# Substitutions in a minibinder for a Hymenobacter HEAT repeat protein

The target was a HEAT repeat domain-containing protein from Hymenobacter.

Target sequence: MTPLPAKAIFSALPQYSALPLEELVNGLQHASPQVRAQALAALGSLPSATTLAPMVAAITNAQNRQTPWFGFITVSWVGIVALVETGEAQAQQAAREIISKWDTDERNHLLSWLKDFPAYAQALAA

Starting minibinder: DDDVRLAEEYFEEMRRRGIRHYEEFDRAWRSYVARYNAGDADITPEDFDFVVRFLLAMAEQALAQ

This is the structural model for those sequences.
């Protein structure tokens, strides 16, 4: 198993990292996809026992699956990577289970991007 | 600005090395910068900083391969 790099692809800004859990979870309902993506990144830096359920709910939300955050990367893709970046088996398992239910084109597009990041691709393939 | 310059240097190196999706990321970045410079109210300075942080981290990891 290839270990994840020490530096996360999605690092929360300090003002998001300072927010309490409840406010981050509330941020997942924000109208701005920028805020929703930043909330996901911040939640991904916390223990998955407290964050997994709200992150999964946000990632599986149809609006987040369809809303670009940057380029072809949707809000849900930010959340998938954030789950992998927890380094925790249960969060990585959840990410694998979520994408296994995506349309083939959606899943292949995500995995095509992640081919340049072998540790992430491996975590999602396991 | 220094981070923006560094991100653009990384994009050039990604282009030279044939990193996947370079063209899509380059188009997205140029569009995003243009919107931000035009004063798009939907892109705050914090939003821009988060995107730059992402681009730097992603590029560094891809190029470390």
């Amino acid at each position: 198993m290839t270990p994840l790099p020490a530096k996360a692809i999605f690092s929360a800004l300090p003002q998001y990292s300072a927010l309490p859990l409840e406010e981050l979870v509330n941020g997942l309902q924000h109208a701005s996809p920028q805020v929703r993506a930043q909330a996901l990144a911040a939640l991904g830096s916390l223990p998955s026992a407290t964050t997994l359920a709200p992150m999964v709910a946000a990632i599986t939300n149809a609006q987040n699956r369809q809303t670009p955050w940057f380029g072809f990367i949707t809000v849900s893709w930010v959340g998938i990577v954030a789950l992998v970046e927890t380094g925790e088996a249960q969060a990585q398992q959840a990410a694998r289970e979520i994408i296994s239910k995506w349309d083939t084109d959606e899943r292949n597009h995500l995995l095509s991007w992640l081919k340049d990041f072998p540790a992430y691709a491996q975590a999602l393939a396991a | 600005d220094d981070d923006v310059r560094l991100a653009e240097e990384y994009f050039e190196e990604m282009r030279r090395r044939g990193i996947r999706h370079y063209e899509e990321f380059d188009r997205a970045w140029r569009s995003y910068v243009a919107r931000y410079n035009a004063g798009d109210a939907d892109i705050t300075p914090e939003d821009f900083d988060f995107v730059v942080r992402f681009l730097l981290a992603m590029a560094e990891q891809a190029l470390a391969q």

Nothing was measured at the bench; all structures and effects on binding were predicted by a model.

## H21F and A57T

For binding the target, H21F with A57T was predicted to be detrimental. The binder's loop residue His21 had lain against target Ser112 and Trp113, hydrogen-bonding to the serine. Phenylalanine gave up that bond but also reached target Phe72 and His109. In binder helix 3, Thr57 kept alanine's contact with target Ile9 and added Lys7, while binder Gln61 lost touch with Ile9. Neither substitution could be blamed alone, and the starting design remained the parent sequence.

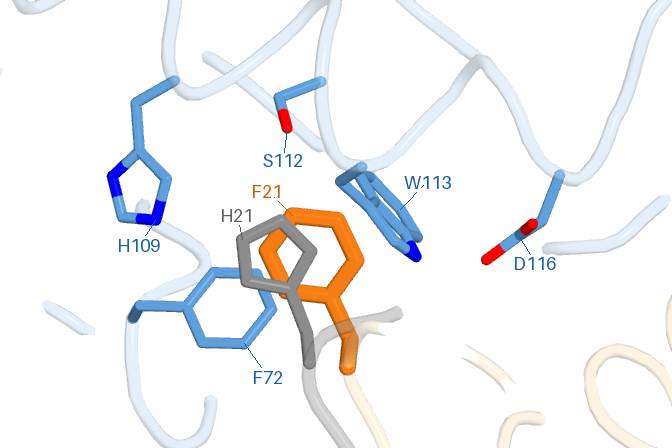
H21F near target Phe72, His109, Ser112 and Trp113, with the old side chain gray, the new one orange and target residues blue. Each close-up shows one of several predicted models, with close polar atoms joined by dashes; the text goes by what most predictions agree on, which may be fewer bonds.

## Q61W

As a result of Q61W, predicted affinity decreased. Gln61, late in binder helix 3, had rested on target Pro5, Ile9 and Phe117 and hydrogen-bonded to the backbone of Lys7. Tryptophan preserved the bond and reached target Tyr120, but left Ile9. Binder Ala62 and Gln65 also lost their contacts, suggesting that the bulky ring displaced the end of the helix. Gln61 was retained.

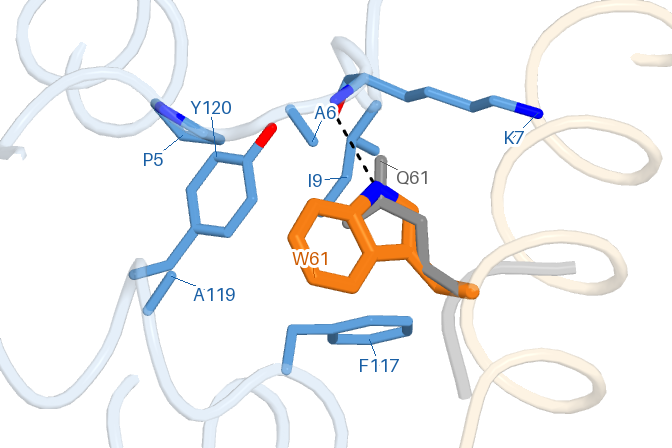
Q61W beside target Pro5, Lys7, Ile9, Phe117 and Tyr120.

## D47A and V51P

Modelled binding strength for the D47A/V51P mutant was far lower than for the parent sequence. In binder helix 3, alanine could not replace the hydrogen bond from Asp47 to target Gln38. Pro51 still met target Trp69 and Phe70, as valine had, but proline lacks the amide hydrogen needed within a helix and may have distorted it. Both substitutions were dropped.

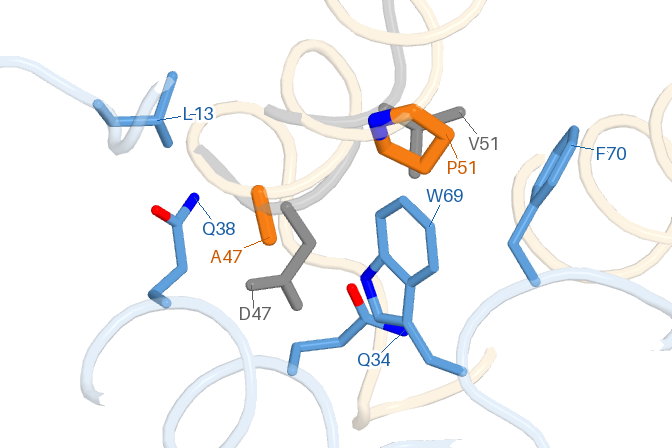
D47A and V51P with target Gln34, Gln38, Trp69 and Phe70.

## H21D

H21D was computed to be unfavorable for binding. It removed the histidine's contacts with target Ser112 and Trp113 and placed a negative charge near target Asp116. The neighboring binder residue Arg20 also lost its salt bridge to Asp116. Repulsion and lost packing probably both contributed, and the parent sequence stood.

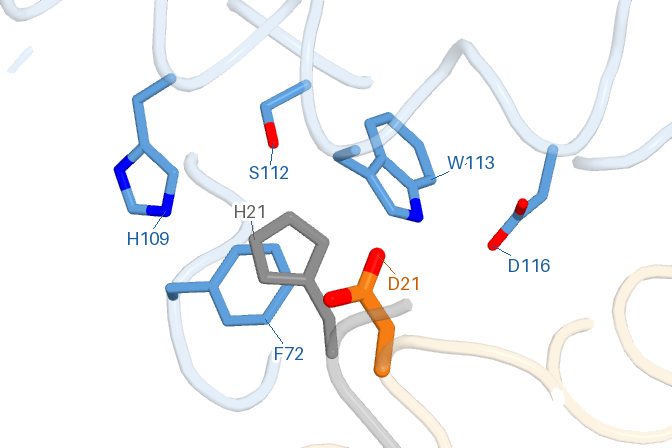
H21D near target Ser112, Trp113 and Asp116.

## D49P and F50M

With D49P and F50M, expected affinity fell sharply. Phe50, in binder helix 3, had nestled among target Leu13, Ala37, Gln38, Ala41 and Trp69, whereas methionine reached only Gln38 and Trp69. Pro49 merely grazed Leu13, on which aspartate had rested. A poorly filled pocket, a strained helix or both could explain the loss, and the pair was discarded.

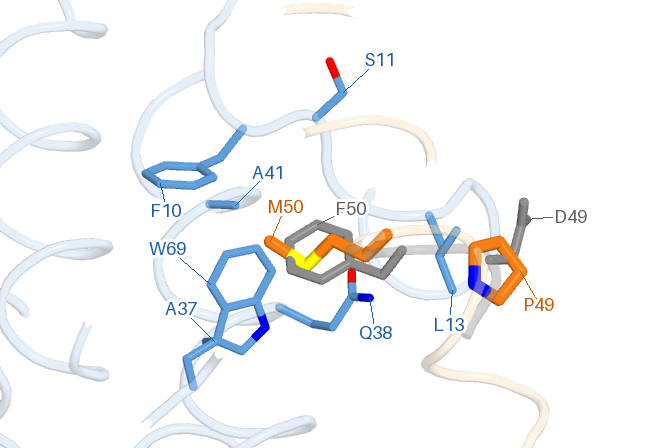
D49P and F50M among target Leu13, Ala37, Gln38, Ala41 and Trp69.

## F50Y

The F50Y mutant was predicted to bind more weakly than the parent sequence. Tyrosine kept target Leu13, Gln38 and Trp69 but traded Ala37 and Ala41 for Ser11 and Ala12, and binder Asp47 lost its bond to target Gln38. The hydroxyl gained no hydrogen bond to the target and apparently shifted the ring out of a snug site. Phe50 stayed.

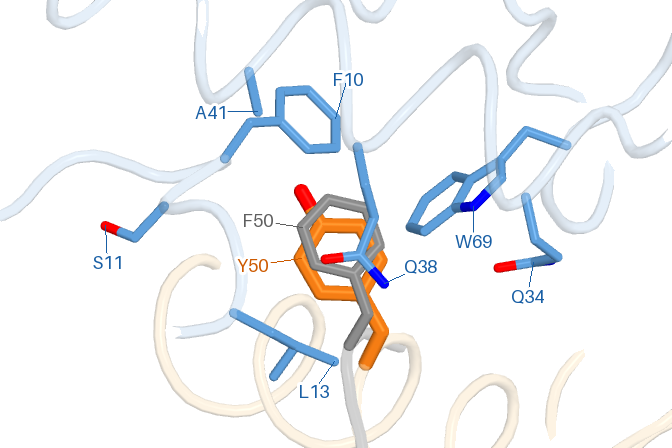
F50Y with target Ser11, Leu13, Gln38, Ala41 and Trp69.

## F25E and A62S

In the model, F25E together with A62S was detrimental to binding. Phe25, in binder helix 2, had packed against target Phe72, Ile73 and Trp113. Glutamate kept Phe72 and hydrogen-bonded to Trp113, but brought a charge into hydrophobic surroundings. In helix 3, Ser62 only brushed target Phe117, which alanine had contacted. The new bond seemingly did not repay the lost nonpolar packing, and neither change was kept.

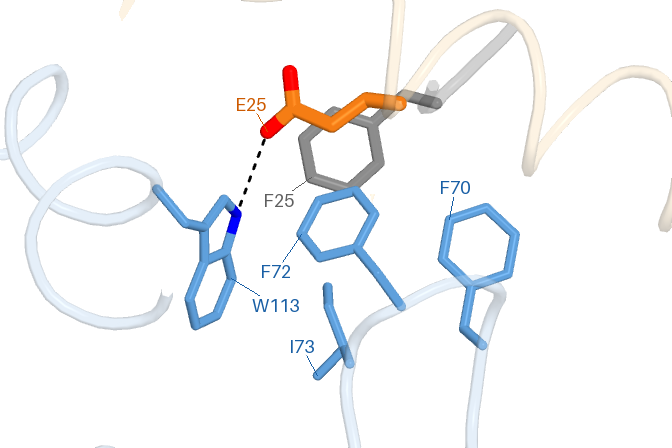
F25E beside target Phe72, Ile73 and Trp113.

## E46F and V51E

Following E46F and V51E, computed affinity decreased greatly. In binder helix 3, Glu46 had hydrogen-bonded to target Gln15, and Val51 had lain against target Trp69 and Phe70. The mutant could not be placed reliably on the target, so its contacts were unknown. Losing the bond and pressing a carboxylate against aromatic rings were both plausible costs. The parent sequence was unchanged.

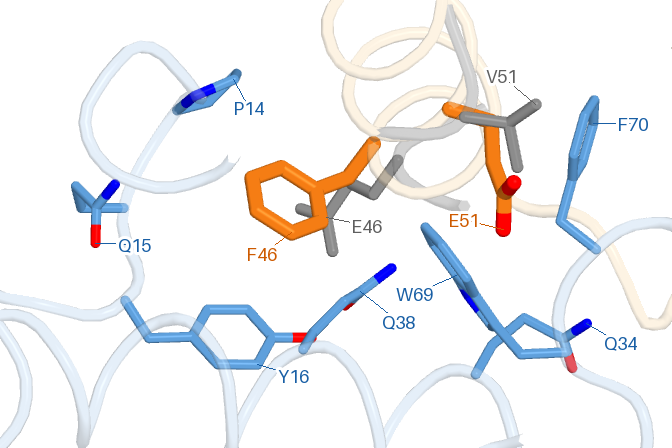
E46F and V51E with target Gln15, Trp69 and Phe70.

## M58Y and Q61R

Predicted binding strength for M58Y/Q61R was below that of the parent sequence. Tyr58, in binder helix 3, preserved methionine's contacts with target Trp113 and Phe117 and hydrogen-bonded to Asp116. Arg61 kept glutamine's contacts and added a bond to target Tyr120. However, binder Arg20, His21 and Ala62 lost packing against target Asp116, Ser112 and Phe117, respectively. The larger side chains may have crowded their neighbors, and they were not adopted.

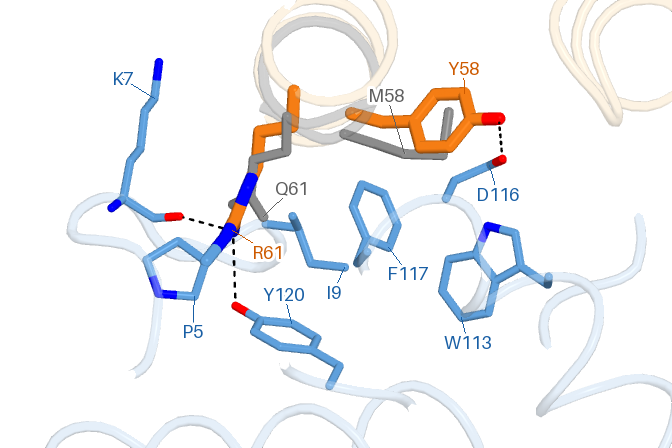
M58Y and Q61R near target Trp113, Asp116, Phe117 and Tyr120.

## H21F and F25Y

As far as binding went, H21F with F25Y was predicted to be beneficial. Phe21 gave up histidine's hydrogen bond but covered target Phe72 as well as Ser112 and Trp113. Tyr25 left target Ile73, stayed on Phe72 and hydrogen-bonded to Trp113, offering a polar partner without glutamate's charge. Further along helix 2, binder Trp29 gained contact with target Phe70, and binder Tyr32 with target Gln34.

H21F had fared differently beside A57T, but neither present substitution was tested alone, so the credit belonged to the pair. This mutant became the parent sequence.

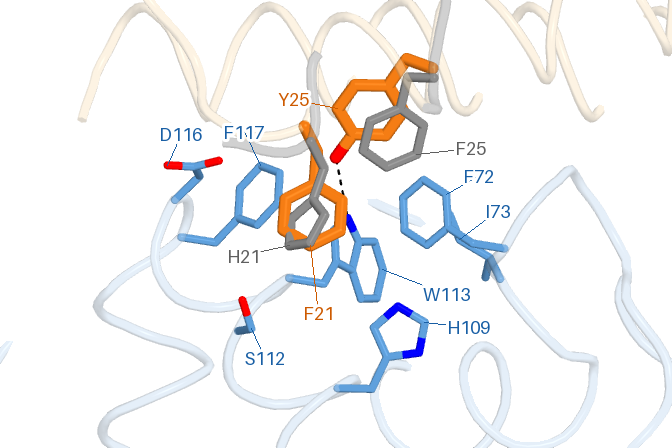
H21F and F25Y against target Phe72, Ile73, Ser112 and Trp113.

## A28F and E60S

As a result of A28F and E60S, modelled affinity dropped steeply. Ala28, in binder helix 2, had sat against target Phe70. Phenylalanine extended to Gly71 and Phe72, but binder Trp29 lost target Phe70 and binder Tyr32 lost target Gln34, as though the ring had propped the helix away. In helix 3, Ser60 forfeited glutamate's salt bridge to target Lys7. Both were set aside.

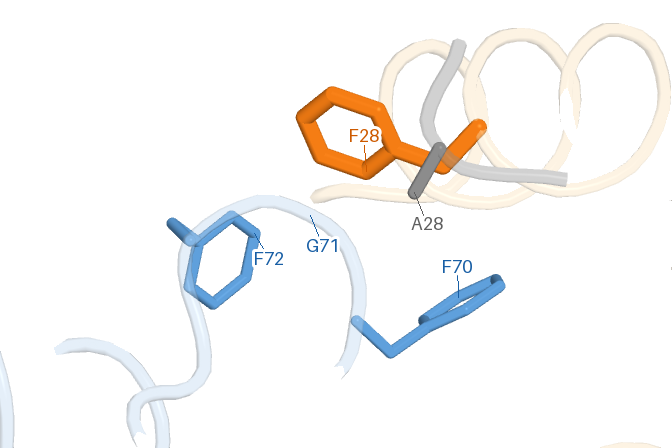
A28F facing target Phe70, Gly71 and Phe72.

## F21I

Binding was expected to be weaker for the F21I mutant than for the parent sequence. Isoleucine still touched target Phe72 and Trp113 but not Ser112, and the salt bridge from binder Arg20 to target Asp116 disappeared. A flat ring appeared to span this surface better than a branched aliphatic group, and Phe21 was kept.

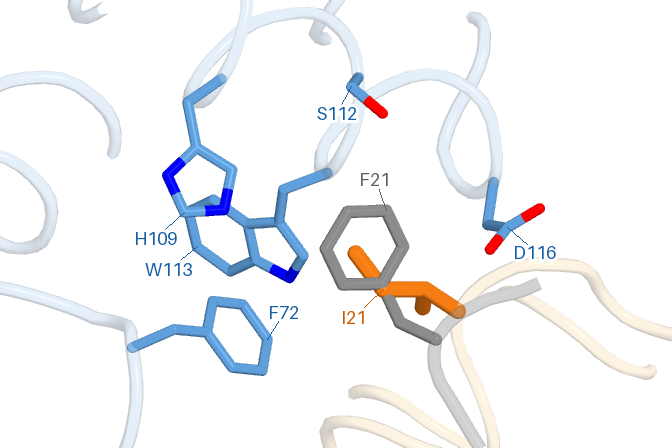
F21I near target Phe72, Ser112, Trp113 and Asp116.

## A28I

A28I was predicted to be strongly detrimental. Like phenylalanine, isoleucine reached beyond target Phe70 to Gly71 and Phe72, and again binder Trp29 parted from target Phe70 and binder Tyr32 from target Gln34. This time the substitution acted alone, which supported the inference that bulk at position 28 prevented helix 2 from seating closely. Alanine was retained.

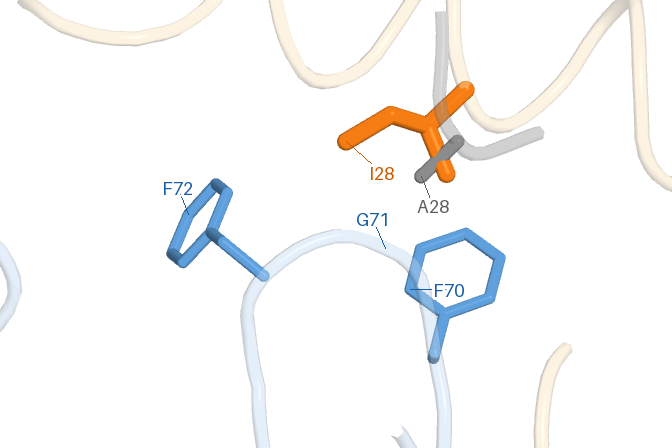
A28I facing target Phe70, Gly71 and Phe72.

## F21Q and W29I

With F21Q and W29I, predicted affinity decreased markedly. Gln21 lost the ring's contact with target Trp113 and scarcely reached Phe72 or Ser112. In binder helix 2, Ile29 only skimmed target Phe70, where tryptophan had packed. Removing aromatic surface at both sites probably loosened the fit, although their shares could not be separated. Neither was carried forward.

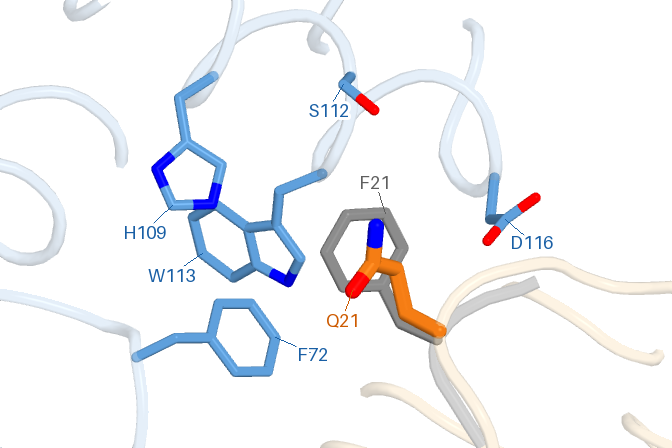
F21Q near target Phe72, Ser112 and Trp113.

## Y32F and Q61R

Computed binding strength for Y32F/Q61R was much lower than for the parent sequence. Phe32, in binder helix 2, still packed against target Gln34 and Phe70 but lacked the hydroxyl that had bonded to Gln34. Arg61 kept glutamine's interactions and also touched target Lys7 and Ala8. The missing bond, or a positive charge beside Lys7, may have mattered, but the contacts did not fully explain so large a loss. The pair was dropped.

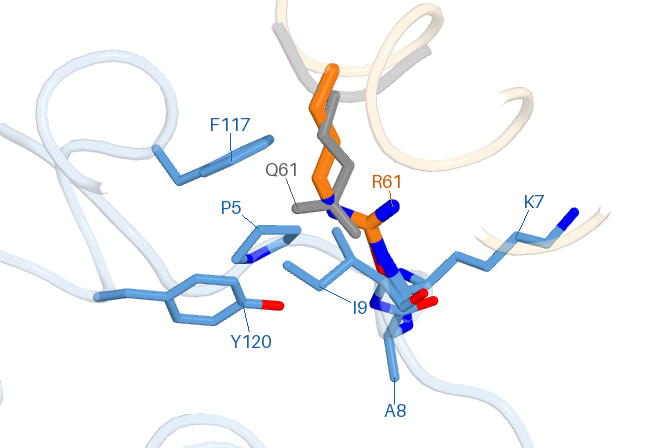
Q61R among target Pro5, Lys7, Ala8, Ile9 and Phe117.

## Y25L and D47K

For binding, Y25L with D47K was modelled as highly unfavorable. Leu25 touched target Phe70 instead of Phe72 and could not hydrogen-bond to Trp113. Lys47 stayed against target Gln34 but lost aspartate's bond to Gln38. Binder Trp29 and Tyr32 also lost packing, suggesting that helix 2 had shifted. The parent sequence stood.

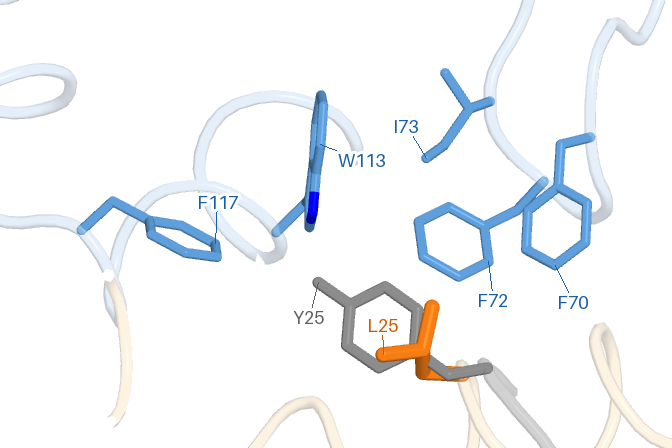
Y25L with target Phe70, Phe72 and Trp113.

## F11L

As a result of F11L, predicted affinity increased. Position 11 lay in binder helix 1, and neither phenylalanine nor leucine made lasting contact with the target, so the interface offered no explanation. Leucine may have suited the binder's own fold better. The mutant became the parent sequence.

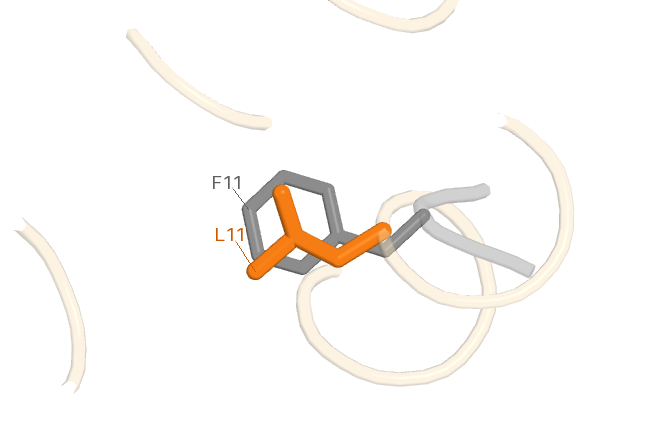
F11L, with no target residue close enough to be drawn.

## F50M and V51Y

The F50M/V51Y mutant was predicted to bind far more weakly than the parent sequence. Met50 kept target Leu13, Gln38 and Trp69 but lost Ala41. Tyr51 preserved valine's packing and hydrogen-bonded to target Gln34 and the backbone of Trp69. Meanwhile, binder Tyr32 lost its hold on target Gln34, and binder Trp29 left target Phe70. The new tyrosine may have gained its bonds at the expense of helix 2, though methionine could also have contributed. Both were discarded.

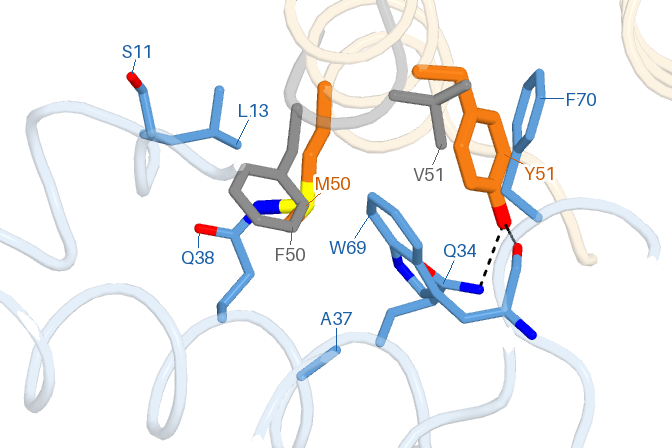
F50M and V51Y among target Leu13, Gln34, Gln38, Trp69 and Phe70.

## The final design and the target's preferences

The best design carried F11L, H21F and F25Y. It was predicted to bind far better than the starting design, with a confidently modelled interface.

Final minibinder: DDDVRLAEEYLEEMRRRGIRFYEEYDRAWRSYVARYNAGDADITPEDFDFVVRFLLAMAEQALAQ

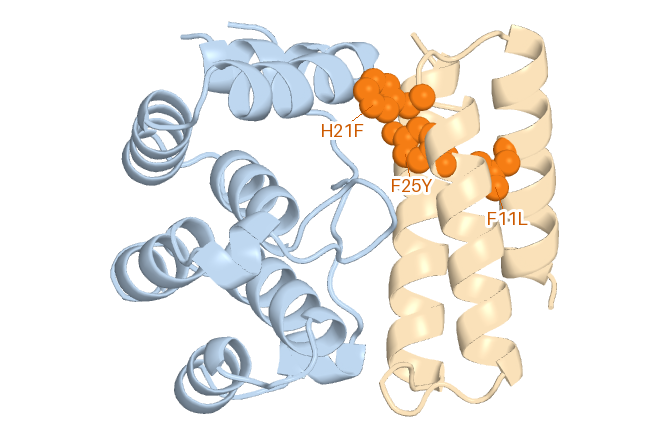
The final complex, with the target pale blue, the binder pale orange and side chains that differ from the start as orange spheres.

The predictions favored close hydrophobic packing around target Trp69, Phe70, Phe72 and Trp113. On the binder, this meant phenylalanine at 21, paired with a tyrosine at 25 that bonded to target Trp113. It also meant a small alanine at 28, apparently allowing binder Trp29 and Tyr32 to reach the target. In helix 3, phenylalanine was preferred at 50, beside a compact, nonpolar Val51. Binder Phe54, which spanned target Ile9, Phe10, Trp69, Phe70, Ile73 and Trp113, was central but never varied. Away from the interface, leucine was favored over phenylalanine at 11.

Polar links surrounded this core: binder Tyr32 to target Gln34, Glu46 to Gln15, Asp47 to Gln38, Glu60 to Lys7, and Gln61 to the Lys7 backbone. Their individual worth remained uncertain, because most were altered only in paired substitutions.

The predictions argued against bulk at binder position 28, tryptophan at 61, tyrosine at 50 and negative charge at 21. Less directly, they disfavored proline within helix 3 and carboxylates against the target's aromatic rings. New contacts were generally of no predicted benefit when neighboring residues lost theirs.